User: The target is an RNA polymerase sigma-70 factor from Bacteroidota.

Target sequence: MEDEDQILLEQLKGGDYTAYELIFKKYYKVLSTKAYFMLEDDMEAEDLVQNLFIAIWQKKLFLSINTSIKAYLLRSVHNRCLTVLRDKKVSERKLNAYTEEQSWQGEEDQDTNQENDYQGKFDLIFEQLPSQRQKAFKLVYLEDKKYKEAAEEMGLSVNSIKTHLKLAVKALQKKLINFK

Starting binder: MSKEKRYYKRLFKPELSPEQEEKVDRLIDEQVEVALKPELNDDDIDEFIEIAQKIMEIFEAAQ

Predicted starting complex, target first:
Amino acid sequence: MEDEDQILLEQLKGGDYTAYELIFKKYYKVLSTKAYFMLEDDMEAEDLVQNLFIAIWQKKLFLSINTSIKAYLLRSVHNRCLTVLRDKKVSERKLNAYTEEQSWQGEEDQDTNQENDYQGKFDLIFEQLPSQRQKAFKLVYLEDKKYKEAAEEMGLSVNSIKTHLKLAVKALQKKLINFK
Amino acid sequence: MSKEKRYYKRLFKPELSPEQEEKVDRLIDEQVEVALKPELNDDDIDEFIEIAQKIMEIFEAAQ
């Protein structure tokens, strides 16, 4: 298993797309489970993992992998989940569970609202989405409505909401990766 | 059923006996605890993967 990963990593560093696909197939479910445990949302978790793999290929991040591929992938998912949780207006319970109650003894260091360049790029790309996709995204991901509630508000079927969300996330992923 | 166990079942779609259900519950609880640590060292990474393998072995045995 470890020897297989090292072979796949070396092939990936050589630009082998088949090695990339094999690594994705090997780790997708485990990484999605990791992300789900932190985010508690199956769509967010699976999209985060897909975004990671897109970035690995598109930005050639695999050239920078100096640890085992499993360690890289799990740490990358962990860190991206932390960013999602930090940026969301998430319930205090999720934040407390993550930090373990006693690990925060001092004042939270709010060196404040450094708007990162990623958030500015997100807004620009989001405004380019079709209006129904923007609305579905806002209702479900920002206003925390259930798919059924969003469907009722928009006059659409639940399957249409799921399709709009899937396509919105894919478009944002594709454009954010290529935005420069 | 916990959200985590429901997610695992959606991905792997196992048919479990009551005894296998209990084993999976305990393994998932342990795995969540590792998953929610603020930082993951190499031992945590190995533990997360080892627990995932144990769960998948139970799922395969149920097939």
């Amino acid at each position: 298993m470890e020897d297989e990963d090292q072979i796949l990593l070396e092939q990936l560093k050589g630009g082998d797309y088949t090695a990339y696909e094999l690594i994705f197939k090997k780790y997708y479910k485990v990484l999605s489970t990791k992300a789900y445990f932190m985010l508690e949302d199956d769509m967010e978790a699976e999209d985060l993992v897909q975004n990671l793999f897109i970035a690995i290929w598109q930005k050639k991040l695999f050239l920078s992998i100096n640890t085992s591929i499993k360690a890289y992938l799990l740490r990358s998912v962990h860190n991206r989940c932390l960013t999602v949780l930090r940026d969301k207006k998430v319930s205090e319970r999720k934040l407390n569970a993550y930090t373990e109650e006693q690990s925060w003894q001092g004042e939270e260091d709010q060196d404040t609202n450094q708007e990162n360049d990623y958030q500015g790029k997100f807004d620009l790309i989001f405004e380019q989405l079709p209006s129904q996709r923007q609305k579905a995204f806002k209702l479900v991901y920002l206003e925390d409505k259930k798919y059924k509630e969003a469907a009722e508000e928009m006059g659409l079927s639940v399957n249409s909401i799921k399709t709009h969300l899937k396509l919105a996330v894919k478009a944002l992923q594709k454009k954010l990766i290529n935005f420069k | 059923m916990s959200k985590e166990k429901r997610y695992y079942k959606r991905l792997f779609k196992p048919e479990l006996s009551p005894e296998q259900e209990e084993k999976v519950d305990r393994l998932i609880d342990e795995q969540v605890e590792v998953a929610l640590k603020p930082e993951l060292n190499d031992d945590d990474i190995d533990e997360f993967i080892e627990i995932a393998q144990k769960i998948m072995e139970i799922f395969e045995a149920a097939q």

The structures and the effect of each change are computed, not measured.

What does V32Y do? The binder's Val32, in helix 2, rests against the target's Phe37.

Model: It is predicted to be very harmful, leaving no reliable binding pose. Tyrosine is probably too bulky for the space beside Phe37.

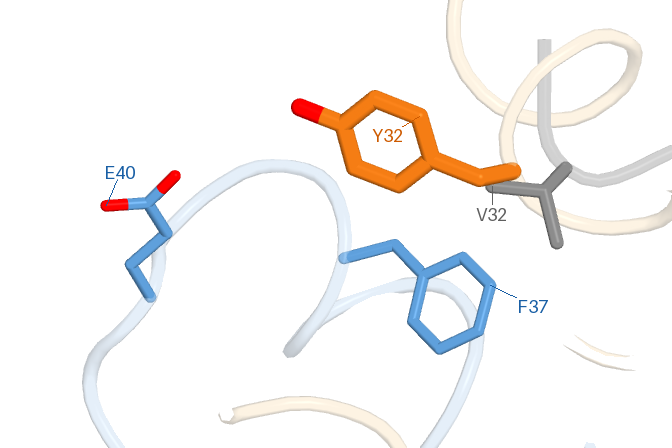
V32Y near target Phe37 and Glu40, with the old side chain gray, the new one orange and target residues blue. Only one of the repeated predictions is pictured each time, with dashes for its possible hydrogen bonds; the text follows the consensus of the predictions, so the two can differ.

User: What about Y8F? Tyr8, in binder helix 1, touches target Thr33 and Phe37.

Model: This mutant is also predicted to be very harmful, and its placement is uncertain. Only a hydroxyl is removed, and the contacts do not explain why it matters.

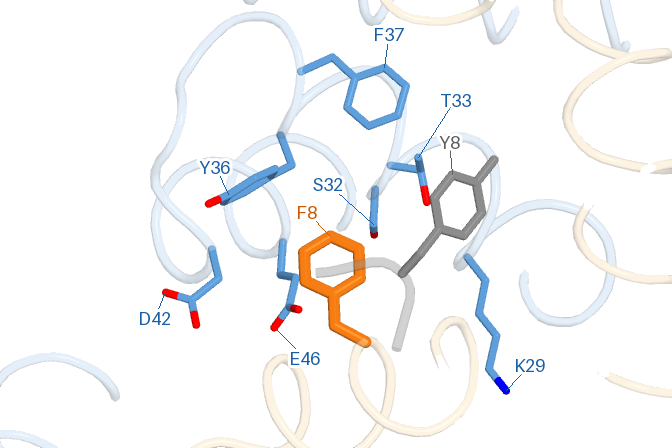
Y8F overlaid on the earlier pose, near target Thr33 and Phe37.

User: And Y7F/D42P/I45D? Binder Tyr7 lies against target Ser32, Thr33, Tyr36 and Asp42 and hydrogen-bonds to Glu46. In binder helix 3, Asp42 pairs with target Arg75, while Ile45 touches target Lys70, Ala71, Leu74 and Arg75.

Model: Together they are predicted to be severely harmful, and no dependable complex emerges. Losing a hydrogen bond, losing a salt bridge or burying a charge could each be responsible.

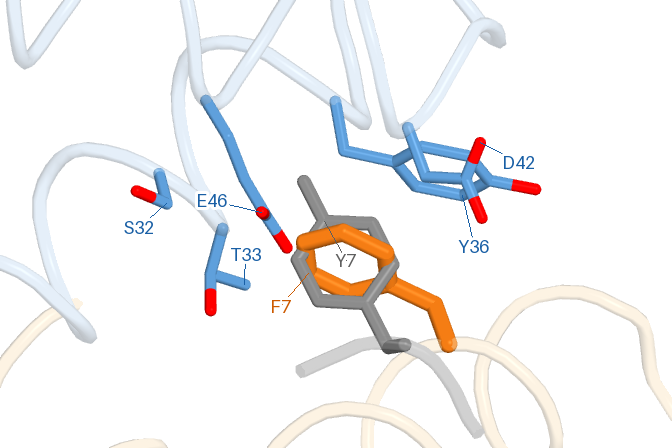
Y7F among target Ser32, Thr33, Tyr36, Asp42 and Glu46.

User: How does K37R/I45V fare? Lys37, in a binder loop, makes a backbone hydrogen bond to target His78, and Ile45 has the contacts just described.

Model: The pair is predicted to be helpful and becomes the current lead. Arg37 only grazes His78. Val45 keeps target Lys70, Ala71 and Leu74 but loses Arg75, and binder Leu40 now reaches Leu74. The smaller valine may let the loop settle closer, though neither change is tested alone.

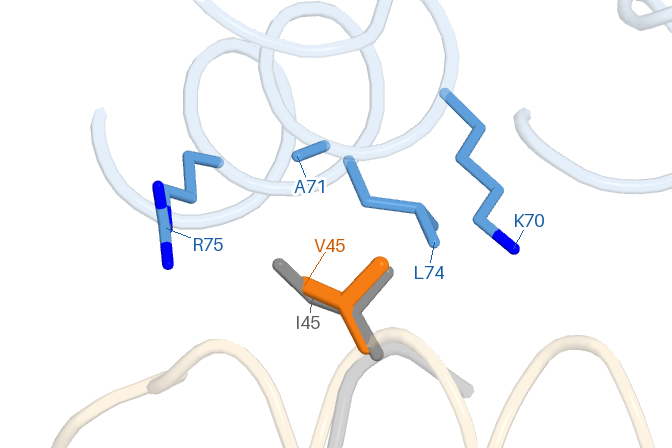
I45V beside target Lys70, Ala71, Leu74 and Arg75.

User: What about K3L/L11I/V45I? In binder helix 1, Lys3 forms a salt bridge with target Glu40, and Leu11 meets target Lys29 through packing and a backbone hydrogen bond. Val45 covers target Lys70, Ala71 and Leu74.

Model: This is predicted to be very harmful, with no trustworthy pose. The starting binder accommodates Ile45, so the lost charge or the beta-branched isoleucine in helix 1 seems a likelier cause.

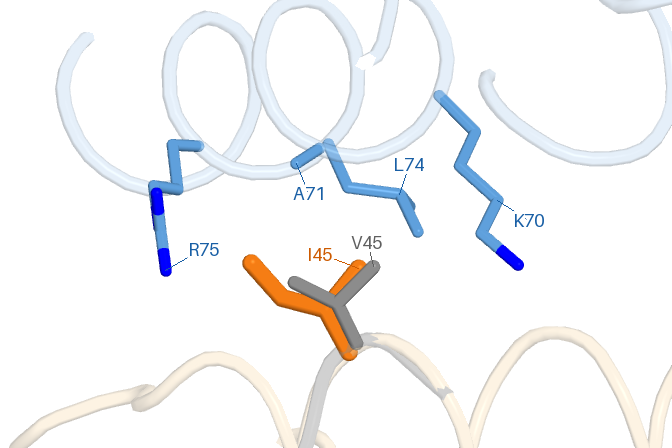
V45I overlaid on the earlier pose, near target Lys70, Ala71, Leu74 and Arg75.

User: And V32R, replacing the valine against target Phe37?

Model: It is predicted to be harmful. Arg32 still touches Phe37, and binder Ile28 joins it, but a long, charged side chain probably suits that ring less well than compact valine.

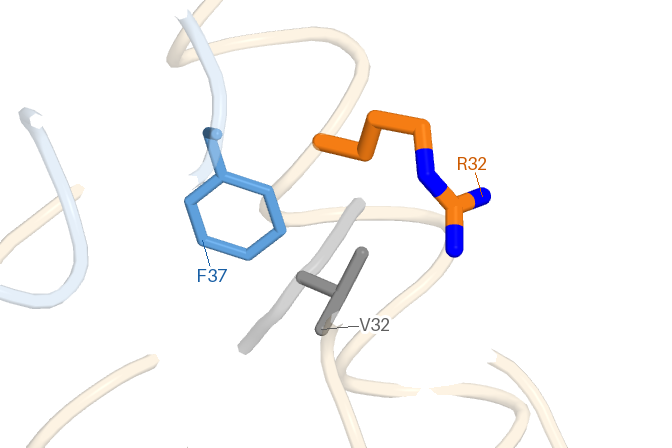
V32R beside target Phe37.

User: What does E4D/Y8L do? Binder Glu4 touches target Phe37 and sits near the like-charged Glu40, while Tyr8 covers target Thr33 and Phe37.

Model: The combination is predicted to be strongly harmful, and the binder cannot be placed reliably. Both replacements are smaller, which may leave Phe37 poorly covered.

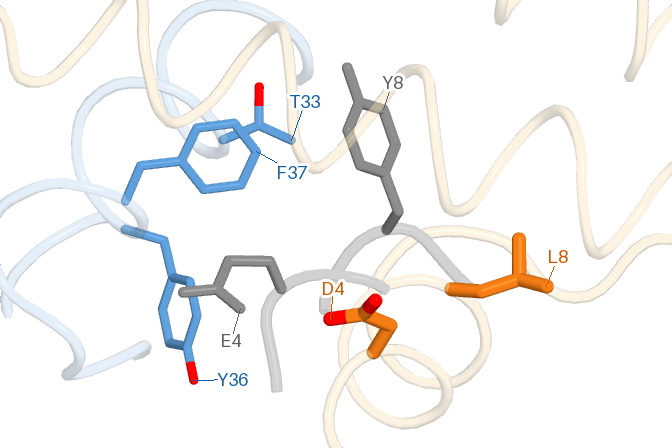
E4D/Y8L overlaid on the earlier pose, near target Thr33, Tyr36 and Phe37.

User: How about L40E? This binder loop leucine contacts target Leu74 and His78, with a backbone hydrogen bond to Arg75.

Model: Glutamate here is predicted to be very harmful. No convincing pose remains, probably because a charge replaces nonpolar packing against Leu74.

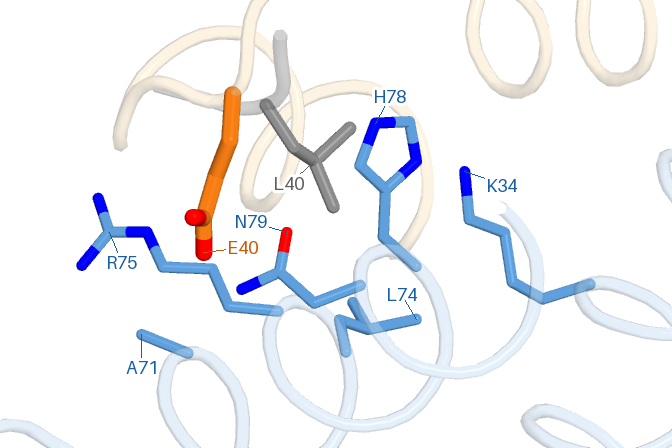
L40E overlaid on the earlier pose, near target Leu74, Arg75 and His78.

User: What about Y8L alone, at the binder's contact with target Thr33 and Phe37?

Model: It is predicted to be very harmful even without E4D, again leaving the pose uncertain. Neither leucine nor phenylalanine substitutes, suggesting that the site needs the whole tyrosine, hydroxyl included.

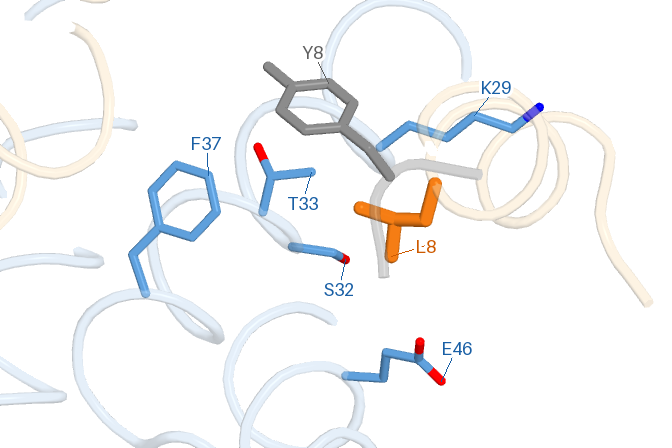
Y8L overlaid on the earlier pose, near target Thr33 and Phe37.

User: And E33V? Glu33, in binder helix 2, has no consistent contact with the target.

Model: This change is predicted to be helpful and joins K37R/I45V in the current lead. Val33 nestles against target Phe137 and Tyr141, apparently extending the interface onto an aromatic patch that suits valine better than glutamate. Binder Glu4 gains a hydrogen bond to target Gln173 and binder Arg26 reaches target Tyr147, although binder Lys3 loses its salt bridge.

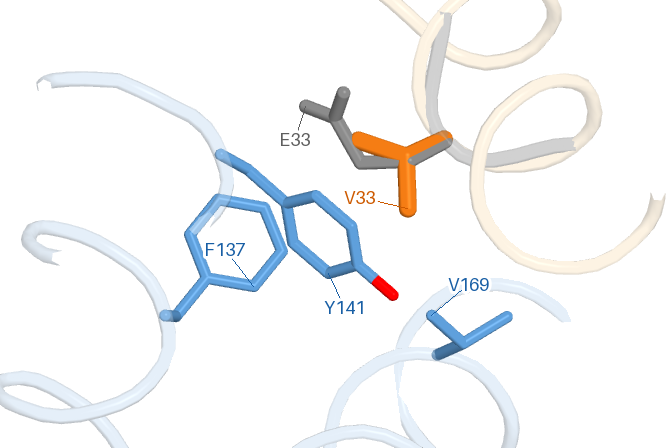
E33V near target Phe137, Tyr141 and Val169, with the old binder overlaid on the new pose.

User: What does A35L/L40D/N41W do? Binder Ala35 touches target Phe37 and makes a backbone hydrogen bond to Lys34. Leu40 rests on target Leu74 and His78, and Asn41 brushes target Arg75.

Model: The mutant is predicted to be severely harmful and has no reliable pose. Asp40 echoes the charge introduced by L40E, but crowding by either larger residue could also contribute.

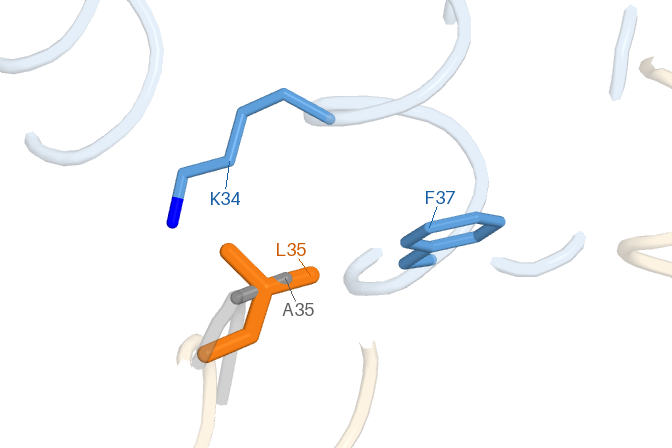
A35L overlaid on the earlier pose, near target Lys34 and Phe37.

User: How does V32R fare in the current lead, where Val32 touches both Phe37 and Gln173 of the target?

Model: Here it is predicted to be very harmful. Arg32 keeps only Phe37, and binder Glu4, Arg26 and Glu30 lose target Gln173, Tyr147 and Tyr141, respectively. Arginine may push the newly engaged surface away.

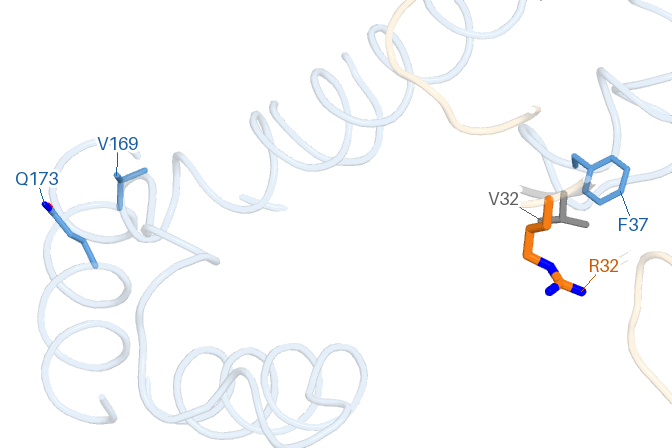
V32R near target Phe37, Val169 and Gln173.

User: And V32Q, at that same contact with target Phe37 and Gln173?

Model: Glutamine is predicted to be harmful. It hardly reaches Phe37, and the same contacts disappear elsewhere, although binder Val33 gains neighbors. The position seems to favor something small and nonpolar.

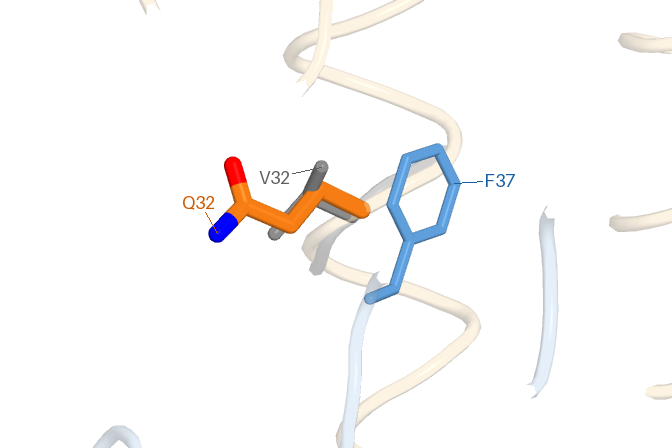
V32Q beside target Phe37, with the old binder overlaid on the new pose.

User: What about R37K? Binder Arg37 only skims target His78, Tyr118 and Tyr141.

Model: Restoring lysine is predicted to be helpful, so the current lead now carries E33V/I45V. The backbone hydrogen bond to His78 returns, as does binder Lys3's salt bridge with target Glu40. Lysine may let the loop seat better.

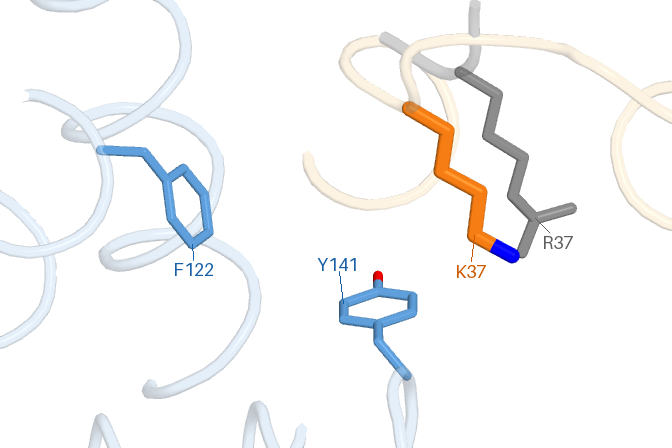
R37K near target Phe122 and Tyr141.

User: What does Y7F do alone? Binder Tyr7 still touches target Ser32, Thr33, Tyr36 and Asp42 and hydrogen-bonds to Glu46.

Model: It is predicted to be very harmful. Phe7 keeps the packing but cannot make the hydrogen bond, suggesting that this polar, acidic patch prefers a ring with a hydroxyl.

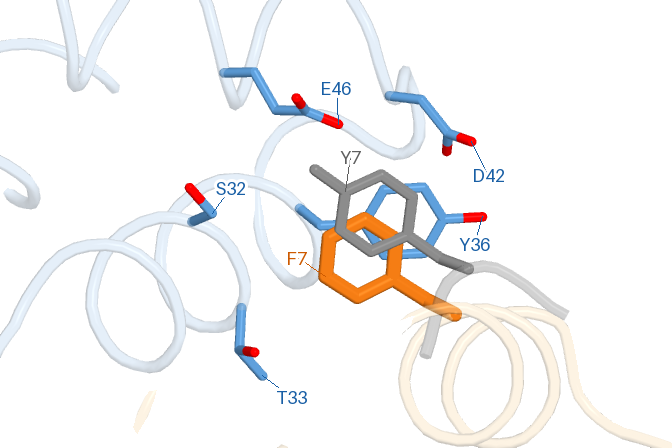
Y7F beside target Ser32, Thr33, Tyr36, Asp42 and Glu46.

User: And L11M/R26K/A52H? Binder Leu11 contacts target Lys29, Arg26 in helix 2 now touches target Asn159, and Ala52 in helix 3 meets target Val30.

Model: The set is predicted to be helpful and becomes the current lead. Met11 shifts to target Asp42, Lys26 has no lasting contact, and His52 stays on Val30. Binder Phe48 gains target Thr33, while binder Tyr7 loses its bond to target Glu46, so that bond alone may not explain the preference for tyrosine. Repacking could account for the gain, but no single change can be credited.

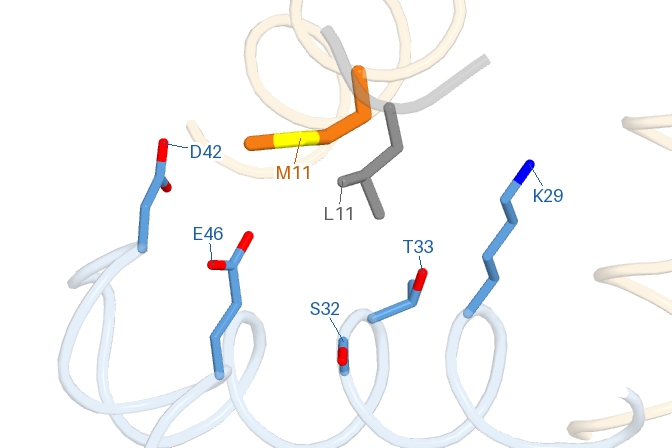
L11M near target Lys29, Asp42 and Glu46.

User: Which design is best overall?

Model: The binder carrying L11M/R26K/E33V/I45V/A52H, which is predicted to be far better than the start and has a confidently modelled interface.

Its sequence: MSKEKRYYKRMFKPELSPEQEEKVDKLIDEQVVVALKPELNDDDVDEFIEIHQKIMEIFEAAQ

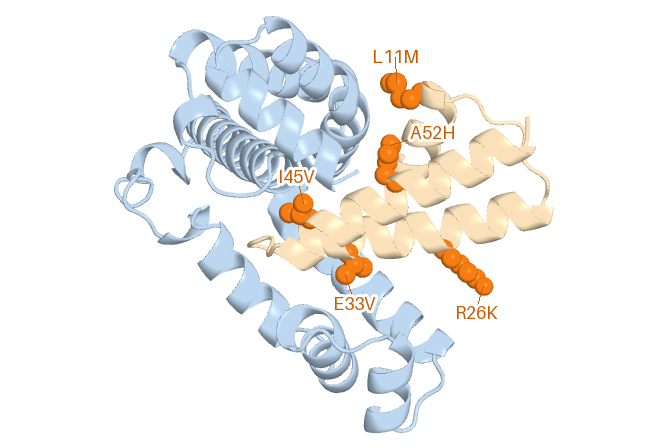
The final complex, with the target pale blue, the binder pale orange and side chains that differ from the start as orange spheres.

User: What does this target want from a binder?

Model: The predictions favor aromatic and compact nonpolar residues around target Thr33 and Phe37, supplied by binder Tyr7, Tyr8, Val32 and Phe48. They also favor valine at binder position 33, which in the final design meets target Tyr141, Leu165 and Val169. Binder Lys37, Leu40 and Val45 suit the target stretch from Lys70 to His78. Acidic binder residues pair with target Lys70, Arg75, Lys162 and Lys166, though none of those pairs is tested alone.

On the binder, the predictions argue against removing either tyrosine's hydroxyl, putting a bulky or long polar side chain at position 32, or placing an acid at position 40.